# Antibody Fv mutants against a Pseudomonas MarR-family transcriptional regulator

Target, a MarR-family transcriptional regulator from Pseudomonas: MEAFFFGYQAFTAKADEMLERRGLSRVHQRIVFFIGRYPDLSVKELLDRLGVSKQALNMPLRQLTEMGLVQGVASPTDKRKRLLCLTPDGTSLEESLRREQVKLLQKAFAQAGEAAVDGWMAVNRALGDSRQA

Starting heavy (HC) and light (LC) chains, each numbered sequentially: VH: DVQLQESGPSLVKPSQTLSLTCSVTGDSDDVAFSSWIRKFPGNRLEYMGYVLSDGRTYYNPSLKSRISITRDTSKNQYYLDLNSVTTEDTATYYCANISFDYWGQGTLVTVSA VL: DIVLTQSPATLSVTPGNSVSLSCRASQSVSNNLHWYQQKSHESPRLLIKYVKTLMSGIPSRFSGSGSGTDFTLSINSVETEDFGMYFCQQWSRYHATFGGGTKLEIK

Computed backbone of the complex, before any changes:
């Protein structure tokens, strides 16, 4: 349990610092991650993936839009639908955050060795399968 | 300081594949370098596409069947392959980061028999 | 795709005078409109992001305005170093498009 807590703390530390410099938090990172990963995501679909209330989403999403990181566009097939996508600046932010976390993992993998990485993957896959999507 | 440098052939024959490399040097790991843009004779600019560090790509629909953009993260290099070229693909090719803050110097590629 | 139409194609000006360059979009791009300068034998340089935000190191004689479909780049008191090509650019749905450019030249 202790190793899991300290590993998570290390994994998030640099990304949290990068977010804080911009007045952002982990919820903003999750928003840009899902919008970047799933093209043409509606606000409803974003809420479903985040597992948060509309009230909890509204201000962070507005902040990202006002900062020029996220944009909403009308659906080409249904003008009543708003679809979300990242701007180039939003894509750059999401890439930079993810790159820092990948760097940390790569360093840890090199220190731990291939067998430990395989075990880590197996444990995480098992945890992910139990959580019900 | 970040520097981008395009490299590859300056002359390609019709129907061949145009292959270019973008090499990134400098200290900034915080800047994503993943886009290709070209400028035709007559000053028309065309966005070609991008690749992200996890392999996700976007390609201009007009090029989608002919274009491939890839990355070697260990070398800080990005690659453009454009298949089945014609004389209409003659242009100056630039690499840039995704938000277009940083551009390479550009390399002229002529497609001619 | 969103078409950006720049006018005029060529603009001749005497240094010291002020100019305005037009960019019109075929449909609304909101505020996702950006301006670039390209001098002979150089790469494009980003001047203005999001209609009016001046990039670091760009002289204050450059300014941008507009919204939706109609945008303007203004240069107050043109200097000899300002001659060259100017492009507008938009980003929508993962795809960038550029205007055809305006050549700013000495009268």
């Amino acid at each position: 349990m202790e190793a899991f807590f300290f590993g998570y703390q290390a994994f998030t530390a640099k990304a949290d610092e990068m977010l804080e410099r911009r007045g952002l938090s982990r919820v903003h990172q999750r928003i840009v991650f899902f919008i970047g990963r799933y093209p043409d995501l509606s606000v409803k679909e974003l809420l479903d993936r985040l597992g948060v209330s509309k009230q909890a989403l509204n201000m962070p999403l507005r902040q990202l839009t006002e900062m020029g990181l996220v944009q909403g566009v009308a659906s080409p097939t249904d003008k009543r639908k708003r679809l979300l996508c990242l701007t180039p600046d939003g894509t750059s932010l999401e890439e930079s955050l993810r790159r820092e976390q990948v760097k940390l993992l790569q360093k840890a993998f090199a220190q731990a060795g291939e067998a430990a990485v395989d075990g880590w993957m197996a444990v995480n896959r098992a945890l992910g399968d139990s959580r019900q999507a | 300081d970040v520097q981008l440098q395009e490299s590859g052939p300056s002359l390609v024959k019709p129907s061949q594949t145009l292959s270019l490399t973008c090499s990134v040097t400098g200290d900034s790991d915080d800047v994503a370098f993943s886009s290709w843009i070209r400028k035709f004779p007559g000053n028309r600019l065309e966005y070609m596409g991008y690749v992200l560090s996890d392999g996700r790509t976007y390609y201009n629909p007009s090029l989608k069947s002919r274009i491939s953009i890839t990355r070697d993260t260990s070398k800080n290099q990005y690659y453009l392959d454009l298949n089945s070229v014609t004389t209409e693909d003659t242009a100056t090719y630039y690499c840039a980061n995704i938000s277009f803050d940083y551009w390479g110097q550009g390399t002229l590629v002529t497609v001619s028999a | 795709d969103i078409v950006l139409t720049q006018s005029p194609a060529t603009l001749s000006v005497t240094p010291g005078n002020s100019v305005s360059l037009s960019c019109r979009a075929s449909q609304s791009v909101s505020n996702n409109l950006h301006w670039y300068q390209q001098k002979s034998h150089e790469s494009p340089r980003l001047l203005i992001k999001y209609v009016k935000t001046l990039m670091s190191g760009i002289p204050s004689r450059f300014s941008g305005s507009g919204s939706g479909t109609d945008f303007t780049l203004s240069i107050n008191s043109v200097e000899t170093e300002d001659f060259g090509m100017y492009f507008c650019q938009q980003w929508s749905r993962y795809h960038a498009t550029f205007g055809g450019g305006t050549k700013l030249e000495i009268k």

All structures here are models, so every effect on binding is a prediction, not a measurement.

## HC Asp54→Tyr, LC Lys49→Leu

HC Asp54 in CDR-H2 forms a salt bridge with target Arg98, and framework LC Lys49 forms one with target Asp89. What happens when both lose their charge?

Result: Predicted affinity decreases sharply, and the starting design remains the incumbent. No reliable binding pose emerges. Lost charge pairing is a plausible cause, though neither change is tested alone.

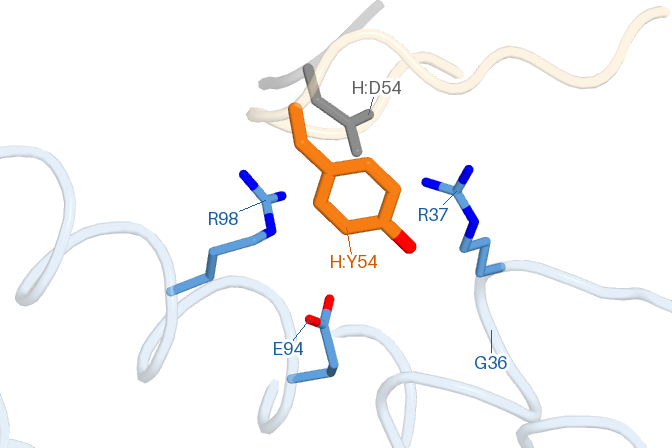
HC Asp54→Tyr near target Glu94 and Arg98, with the old side chain gray, the new one orange and target residues blue. The close-ups each come from a single predicted structure, whose polar contacts are dashed; the description keeps to bonds found in a majority of the models.

## LC Arg93→Gly

LC Arg93 in CDR-L3 makes a salt bridge with target Asp40. How does removing its side chain affect the design?

Result: The mutant outperforms the incumbent in silico and replaces it. The backbones of LC Gly93 and Trp91 both hydrogen-bond to target Gln71. Small, flexible glycine probably lets the loop settle against this strand, outweighing the lost bridge.

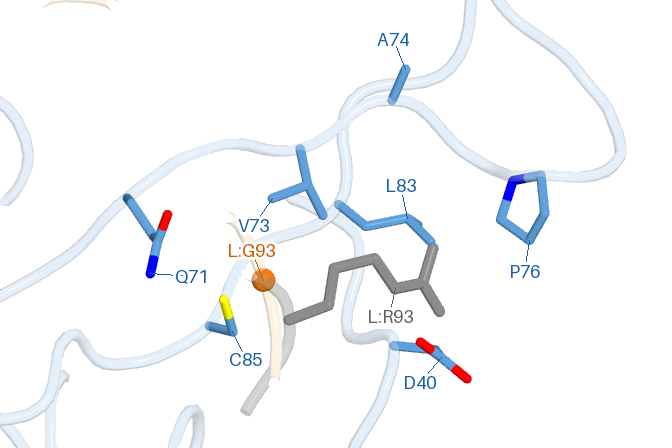
LC Arg93→Gly with target Asp40, Gln71, Val73 and Cys85.

## HC Leu52→Pro, LC Asn32→Asp

HC Leu52 in CDR-H2 rests against target Thr91, while LC Asn32 in CDR-L1 grazes target Gln71. How do proline and aspartate fare here?

Result: The calculation strongly disfavors the pair and finds no dependable pose. Proline may distort the loop, or the added charge may be poorly accommodated.

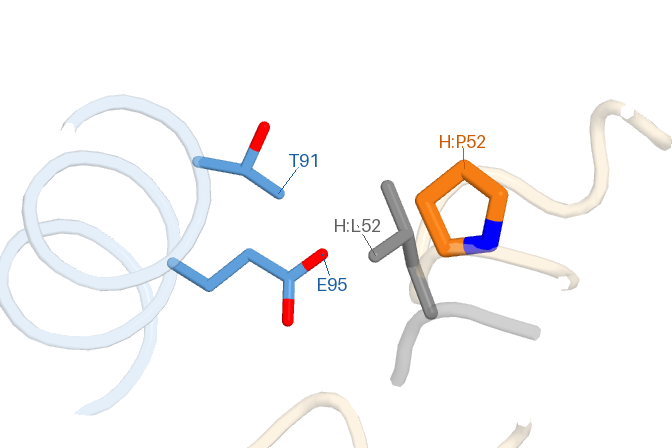
HC Leu52→Pro beside target Thr91 and Glu95.

## HC Arg56→Asn

HC Arg56 in CDR-H2 hydrogen-bonds to the target's Gly36 backbone and pairs with its Glu94, but lies near its similarly charged Arg98. What does a shorter, neutral residue do?

Result: Predicted affinity decreases. HC Asn56 makes no lasting contact, suggesting that arginine's reach matters. HC Phe33 gains packing on target Glu95, but HC Arg71 loses its bridge to that residue, and LC Trp91 its bond to target Gln71.

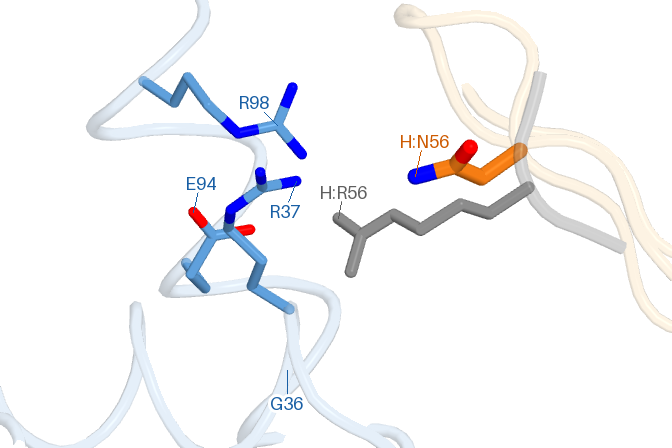
HC Arg56→Asn with target Gly36, Glu94 and Arg98.

## LC Lys49→Phe, LC Tyr50→His

LC Lys49 pairs with target Asp89. LC Tyr50 in CDR-L2 hydrogen-bonds to that aspartate and to the backbone of target Gly68, against which it also packs. What follows from changing both?

Result: This mutant underperforms badly in silico, with no trustworthy pose. Target Asp89 may be left without adequate polar partners.

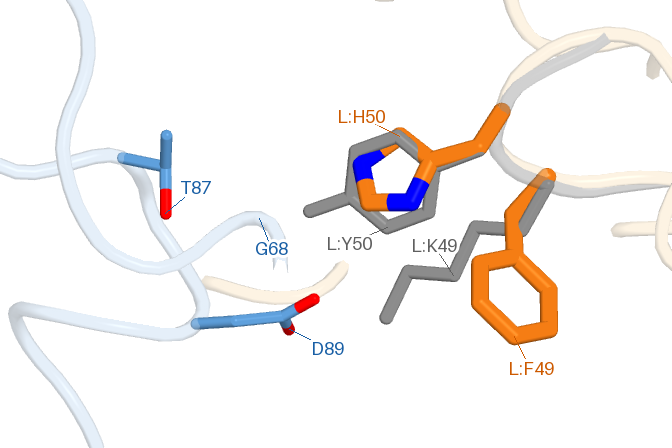
LC Lys49→Phe and Tyr50→His, overlaid on the earlier design's pose, near target Gly68, Thr87 and Asp89.

## HC Ser28→Thr, LC Lys49→Ser, LC Tyr50→Trp

HC Ser28 in CDR-H1 makes a backbone hydrogen bond with target Arg99. LC Lys49 and Tyr50 share target Asp89, and the tyrosine also contacts target Gly68. How does this trio compare?

Result: Predicted affinity decreases steeply, and the pose is again unresolved. Removal of LC Lys49 is common to this and two earlier mutants, which casts suspicion on it without isolating it.

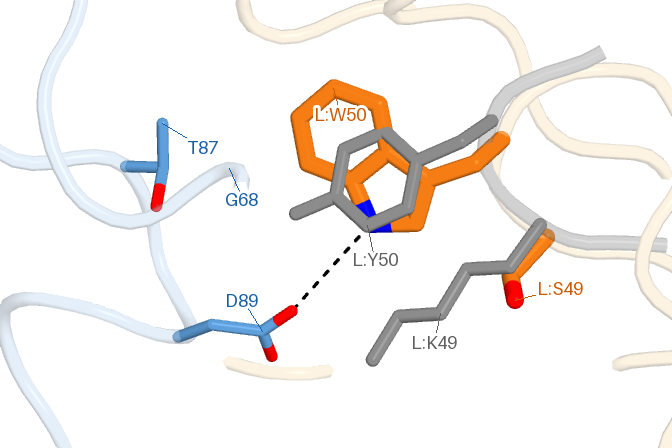
LC Lys49→Ser and Tyr50→Trp near target Gly68, Thr87 and Asp89.

## HC Arg56→Lys, LC Trp91→Tyr, LC Gly93→Leu

HC Arg56 engages target Gly36 and Glu94. LC Trp91 lies against target Pro88 and, like LC Gly93, bonds through its backbone to target Gln71. What is the combined effect?

Result: The mutant is heavily disfavored by the calculation. Without a credible pose the cause is uncertain, though leucine could crowd the close approach that glycine allows.

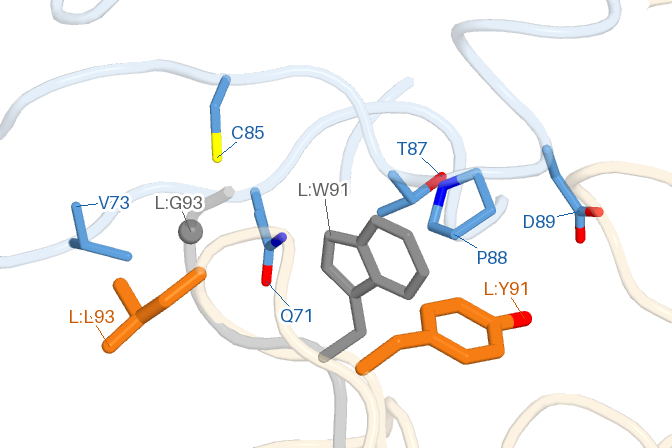
LC Trp91→Tyr and Gly93→Leu with target Gln71, Val73, Cys85 and Pro88.

## HC Ser28→Gly, LC Tyr50→His, LC Gly93→Pro

HC Ser28 bonds to target Arg99, LC Tyr50 to target Gly68 and Asp89, and LC Gly93 to target Gln71. Where do these replacements leave the design?

Result: It underperforms in silico. HC Gly28 disengages and LC His50 only brushes the target. LC Pro93 packs against target Val73 and Cys85 but loses the Gln71 bond, perhaps because proline has no backbone NH.

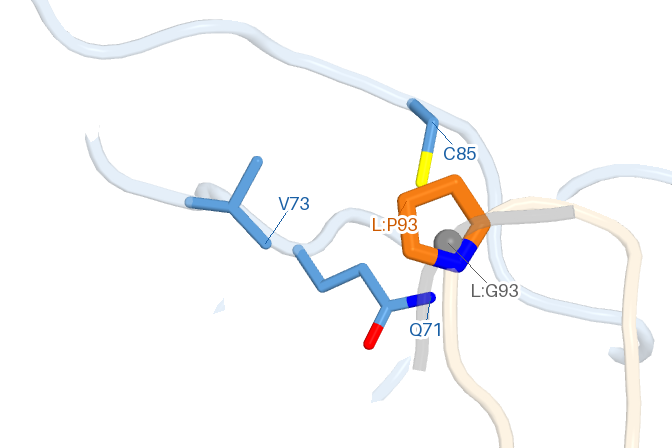
LC Gly93→Pro beside target Gln71, Val73 and Cys85.

## HC Ser53→Asp, LC Ser92→Tyr

HC Ser53 in CDR-H2 hydrogen-bonds to target Glu95 and Arg98, while LC Ser92 in CDR-L3 skims target Gln71 and Val73. What do an acid and an aromatic ring bring?

Result: Predicted affinity is essentially unchanged, and the incumbent stays. HC Asp53 bridges to target Arg99 but sits beside the negative Glu95, which loses its pairing with HC Arg71. LC Tyr92 packs on target Val73 and bonds to target Arg82. Gains and costs may cancel.

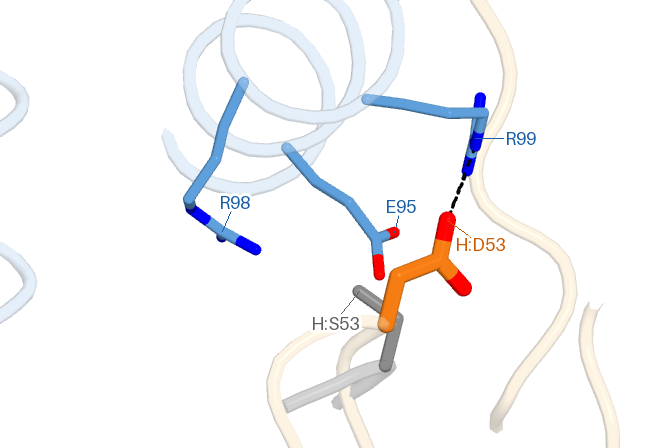
HC Ser53→Asp with target Glu95, Arg98 and Arg99.

## HC Val31→Leu, HC Ser53→Gln

HC Val31 in CDR-H1 lightly touches target Arg99, and HC Ser53 bonds to target Glu95 and Arg98. How do longer side chains perform?

Result: The calculation disfavors them. HC Leu31 has no stable contact, and HC Gln53 offers only a backbone bond to target Glu95. LC Trp91 and Tyr94 also lose hydrogen bonds, hinting that the whole Fv shifts.

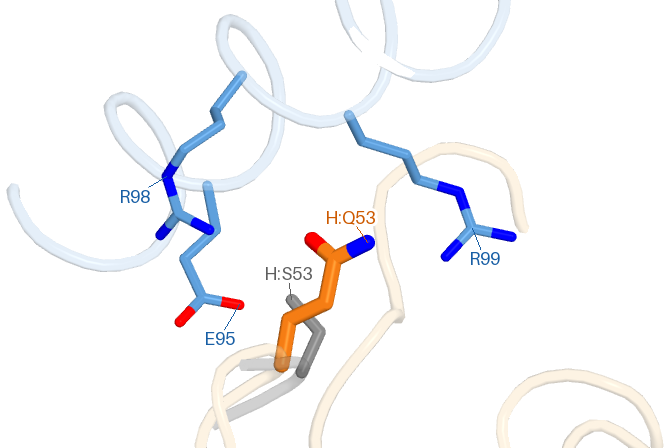
HC Ser53→Gln near target Glu95, Arg98 and Arg99.

## HC Phe100→Leu, LC Asn32→Gln, LC Val51→Ile

HC Phe100 in CDR-H3 and LC Val51 in CDR-L2 make no persistent target contact, and LC Asn32 just reaches target Gln71. What comes of these conservative changes?

Result: Predicted affinity increases, making this mutant the incumbent. LC Gln32 packs against target Thr87, while the other two positions stay out of contact and LC Tyr94 loses its bond to the target's Asp40 backbone. Glutamine's extra length may help, but indirect effects of the other changes are equally possible.

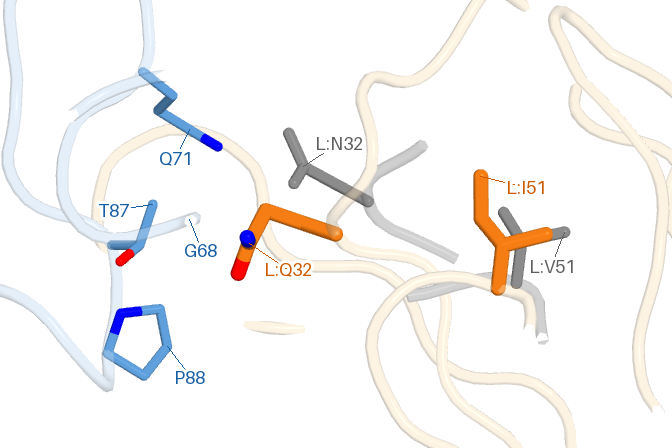
LC Asn32→Gln and Val51→Ile with target Gly68, Gln71, Thr87 and Pro88.

## HC Ile98→Val, LC Ser30→Arg

HC Ile98 in CDR-H3 sits against target Pro88 and Thr91, and LC Ser30 in CDR-L1 grazes target Gln71. What if one shrinks and the other grows?

Result: The mutant underperforms in silico. HC Val98 keeps the same partners, LC Arg30 merely brushes target Gly72, and LC Trp91 loses its bond to target Gln71. Looser packing or a displaced light chain could be responsible.

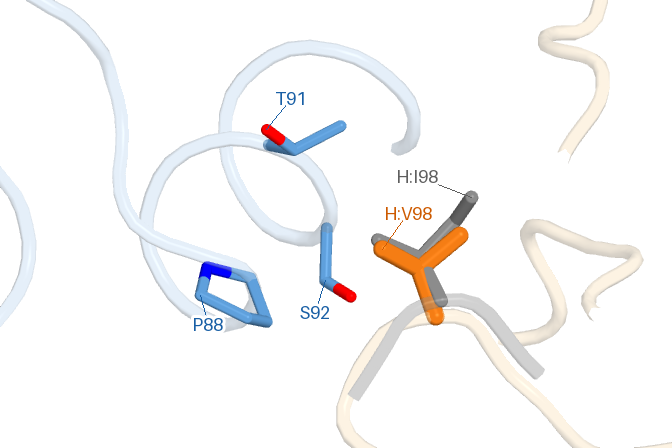
HC Ile98→Val beside target Pro88, Thr91 and Ser92.

## HC Ser53→Asp, LC Trp91→Ser, LC Ser92→Phe

HC Ser53 bonds to target Glu95 and Arg98. LC Trp91 covers target Pro88 and bonds to target Gln71, while LC Ser92 skims target Gln71 and Val73. How does this combination fare?

Result: A large decrease in predicted affinity follows. HC Asp53 again meets target Glu95 and Arg99, LC Phe92 takes over the Gln71 backbone bond, and LC Ser91 still touches Pro88. Since a similar mutant retaining tryptophan was neutral, losing that broad ring is the likeliest cause.

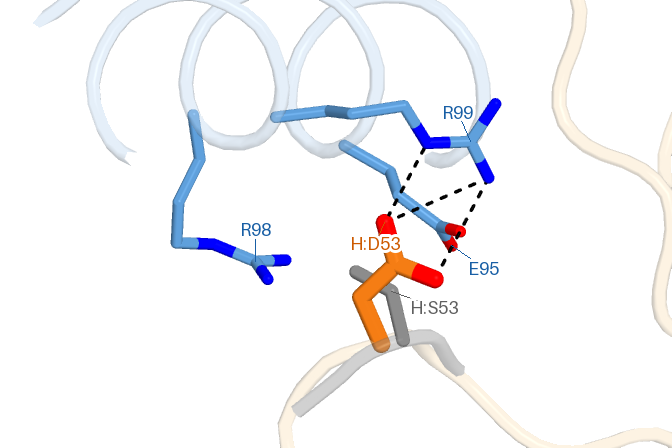
HC Ser53→Asp with target Glu95, Arg98 and Arg99.

## HC Asp29→Glu, HC Asp54→Leu

HC Asp29 in CDR-H1 lies near the similarly charged target Glu100, and HC Asp54 pairs with target Arg98. What happens on lengthening one acid and removing the other?

Result: The calculation shows no clear preference, so the incumbent stands. HC Glu29 bridges to target Lys14 and HC Asp30 to target Arg22, while HC Leu54 keeps only packing against target Arg98. The new charge pairs may offset the lost one.

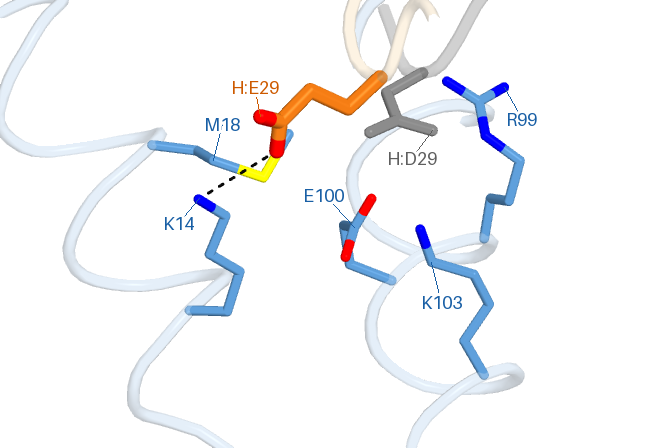
HC Asp29→Glu with target Lys14, Arg99, Glu100 and Lys103.

## HC Arg56→Tyr, HC Ser99→Asn, LC Tyr94→Arg

HC Arg56 engages target Gly36 and Glu94, HC Ser99 in CDR-H3 bonds to target Asp89, and LC Tyr94 in CDR-L3 rests on target Cys85. What is the net effect?

Result: Predicted affinity decreases. HC Asn99 keeps the Asp89 bond and LC Arg94 bridges to target Asp40, but HC Tyr56 makes only glancing contact, and LC Trp91 loses its Gln71 bond. The pattern resembles HC Arg56→Asn, suggesting the arginine is missed again.

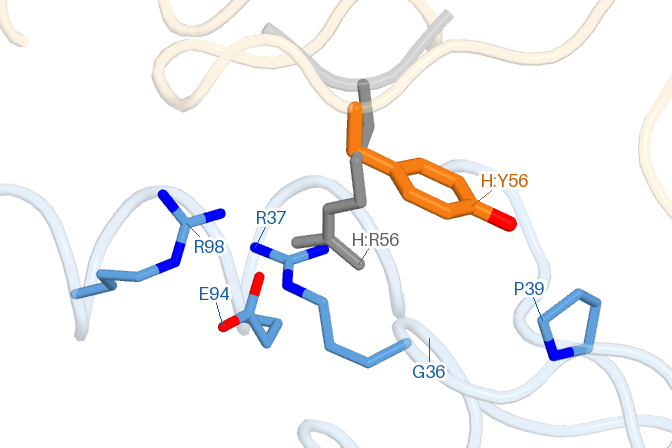
HC Arg56→Tyr near target Gly36, Arg37, Pro39 and Glu94.

## HC Thr57→Ala, LC Tyr50→Asn

HC Thr57 in CDR-H2 has no regular target contact, whereas LC Tyr50 packs on target Gly68 and bonds to target Asp89. How do smaller residues compare?

Result: The calculation favors this mutant, which becomes the incumbent. HC Ala57 remains out of contact, and LC Asn50 only brushes target Met67 and Gly68. HC Ala32 and Leu52 lose packing contacts, and HC Asp54 loses its bridge to target Arg98. The contacts do not explain the gain.

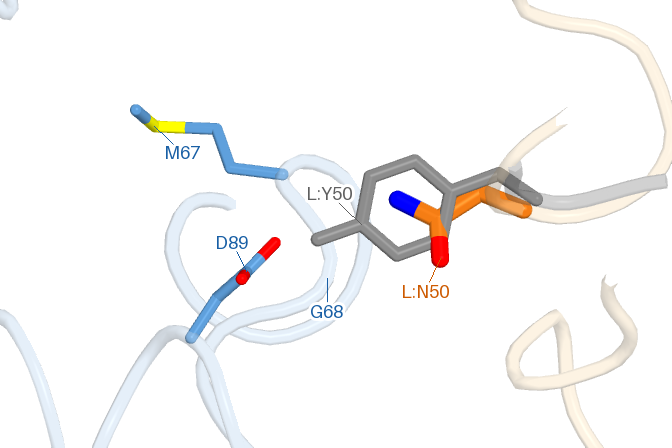
LC Tyr50→Asn with target Met67, Gly68 and Asp89.

## LC Lys49→Arg

LC Lys49 forms a salt bridge with target Asp89. What does a different positive side chain do?

Result: It underperforms in silico, and the incumbent stays. The bridge survives and CDR-H2 regains contacts, but LC Asn31 loses its bond to the target's Thr65 backbone, and LC Gly93 its bond to target Gln71. The bulkier guanidinium group may nudge the light chain out of position.

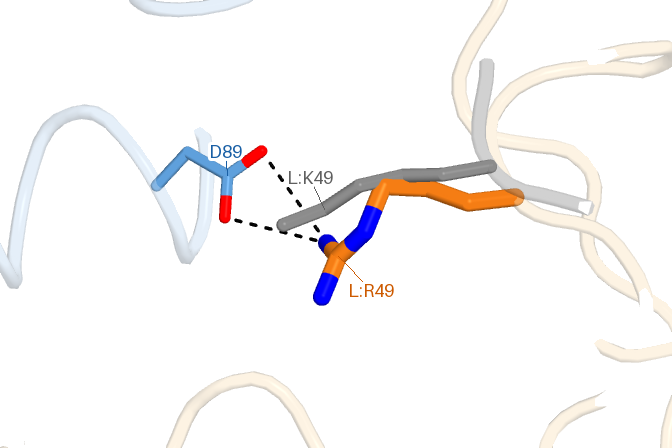
LC Lys49→Arg beside target Asp89.

## The final design and what the target wants

The best design carries HC Thr57→Ala and Phe100→Leu with LC Asn32→Gln, Tyr50→Asn, Val51→Ile and Arg93→Gly. It far outperforms the start in silico, with a moderately confident modeled interface.

Final sequence: VH: DVQLQESGPSLVKPSQTLSLTCSVTGDSDDVAFSSWIRKFPGNRLEYMGYVLSDGRAYYNPSLKSRISITRDTSKNQYYLDLNSVTTEDTATYYCANISLDYWGQGTLVTVSA VL: DIVLTQSPATLSVTPGNSVSLSCRASQSVSNQLHWYQQKSHESPRLLIKNIKTLMSGIPSRFSGSGSGTDFTLSINSVETEDFGMYFCQQWSGYHATFGGGTKLEIK

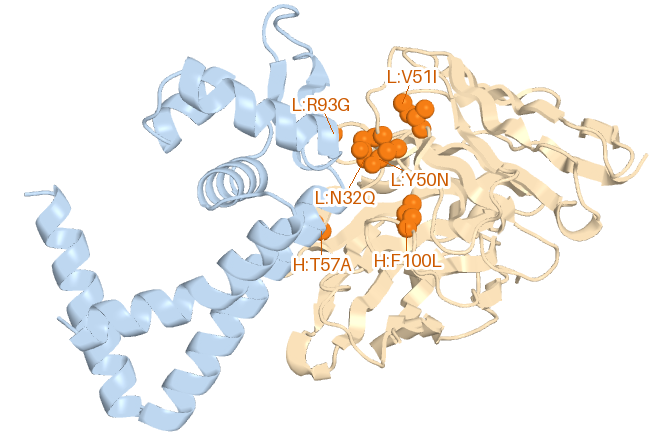
The final complex, with the target pale blue, the binder pale orange and side chains that differ from the start as orange spheres.

The predictions favor a binder gripping the target from Pro88 to Glu95. Target Asp89 is served by lysine at LC 49 and a hydrogen-bonding side chain at HC 99. Target Pro88 and Thr91 suit substantial nonpolar partners, here LC Trp91 and HC Ile98, while target Glu95 takes hydrogen bonds from the small HC Ser53 and packing from HC Phe33 and Leu52.

Alongside this patch, the predictions favor glycine at LC 93, with CDR-L3 backbone bonds to target Gln71, and the long HC Arg56 reaching the target's Gly36 backbone. LC Gln32 and Asn50 belong to favored combinations, but their separate contributions are unknown.

The calculations argue against replacing LC Lys49, LC Trp91 or HC Arg56, or filling LC 93 with a side chain, although much of that evidence comes from combined changes. They also discourage counting on salt bridges alone: mutants that add them bring no predicted gain, while giving up the bridge to target Asp40 for backbone bonds to target Gln71 is favored.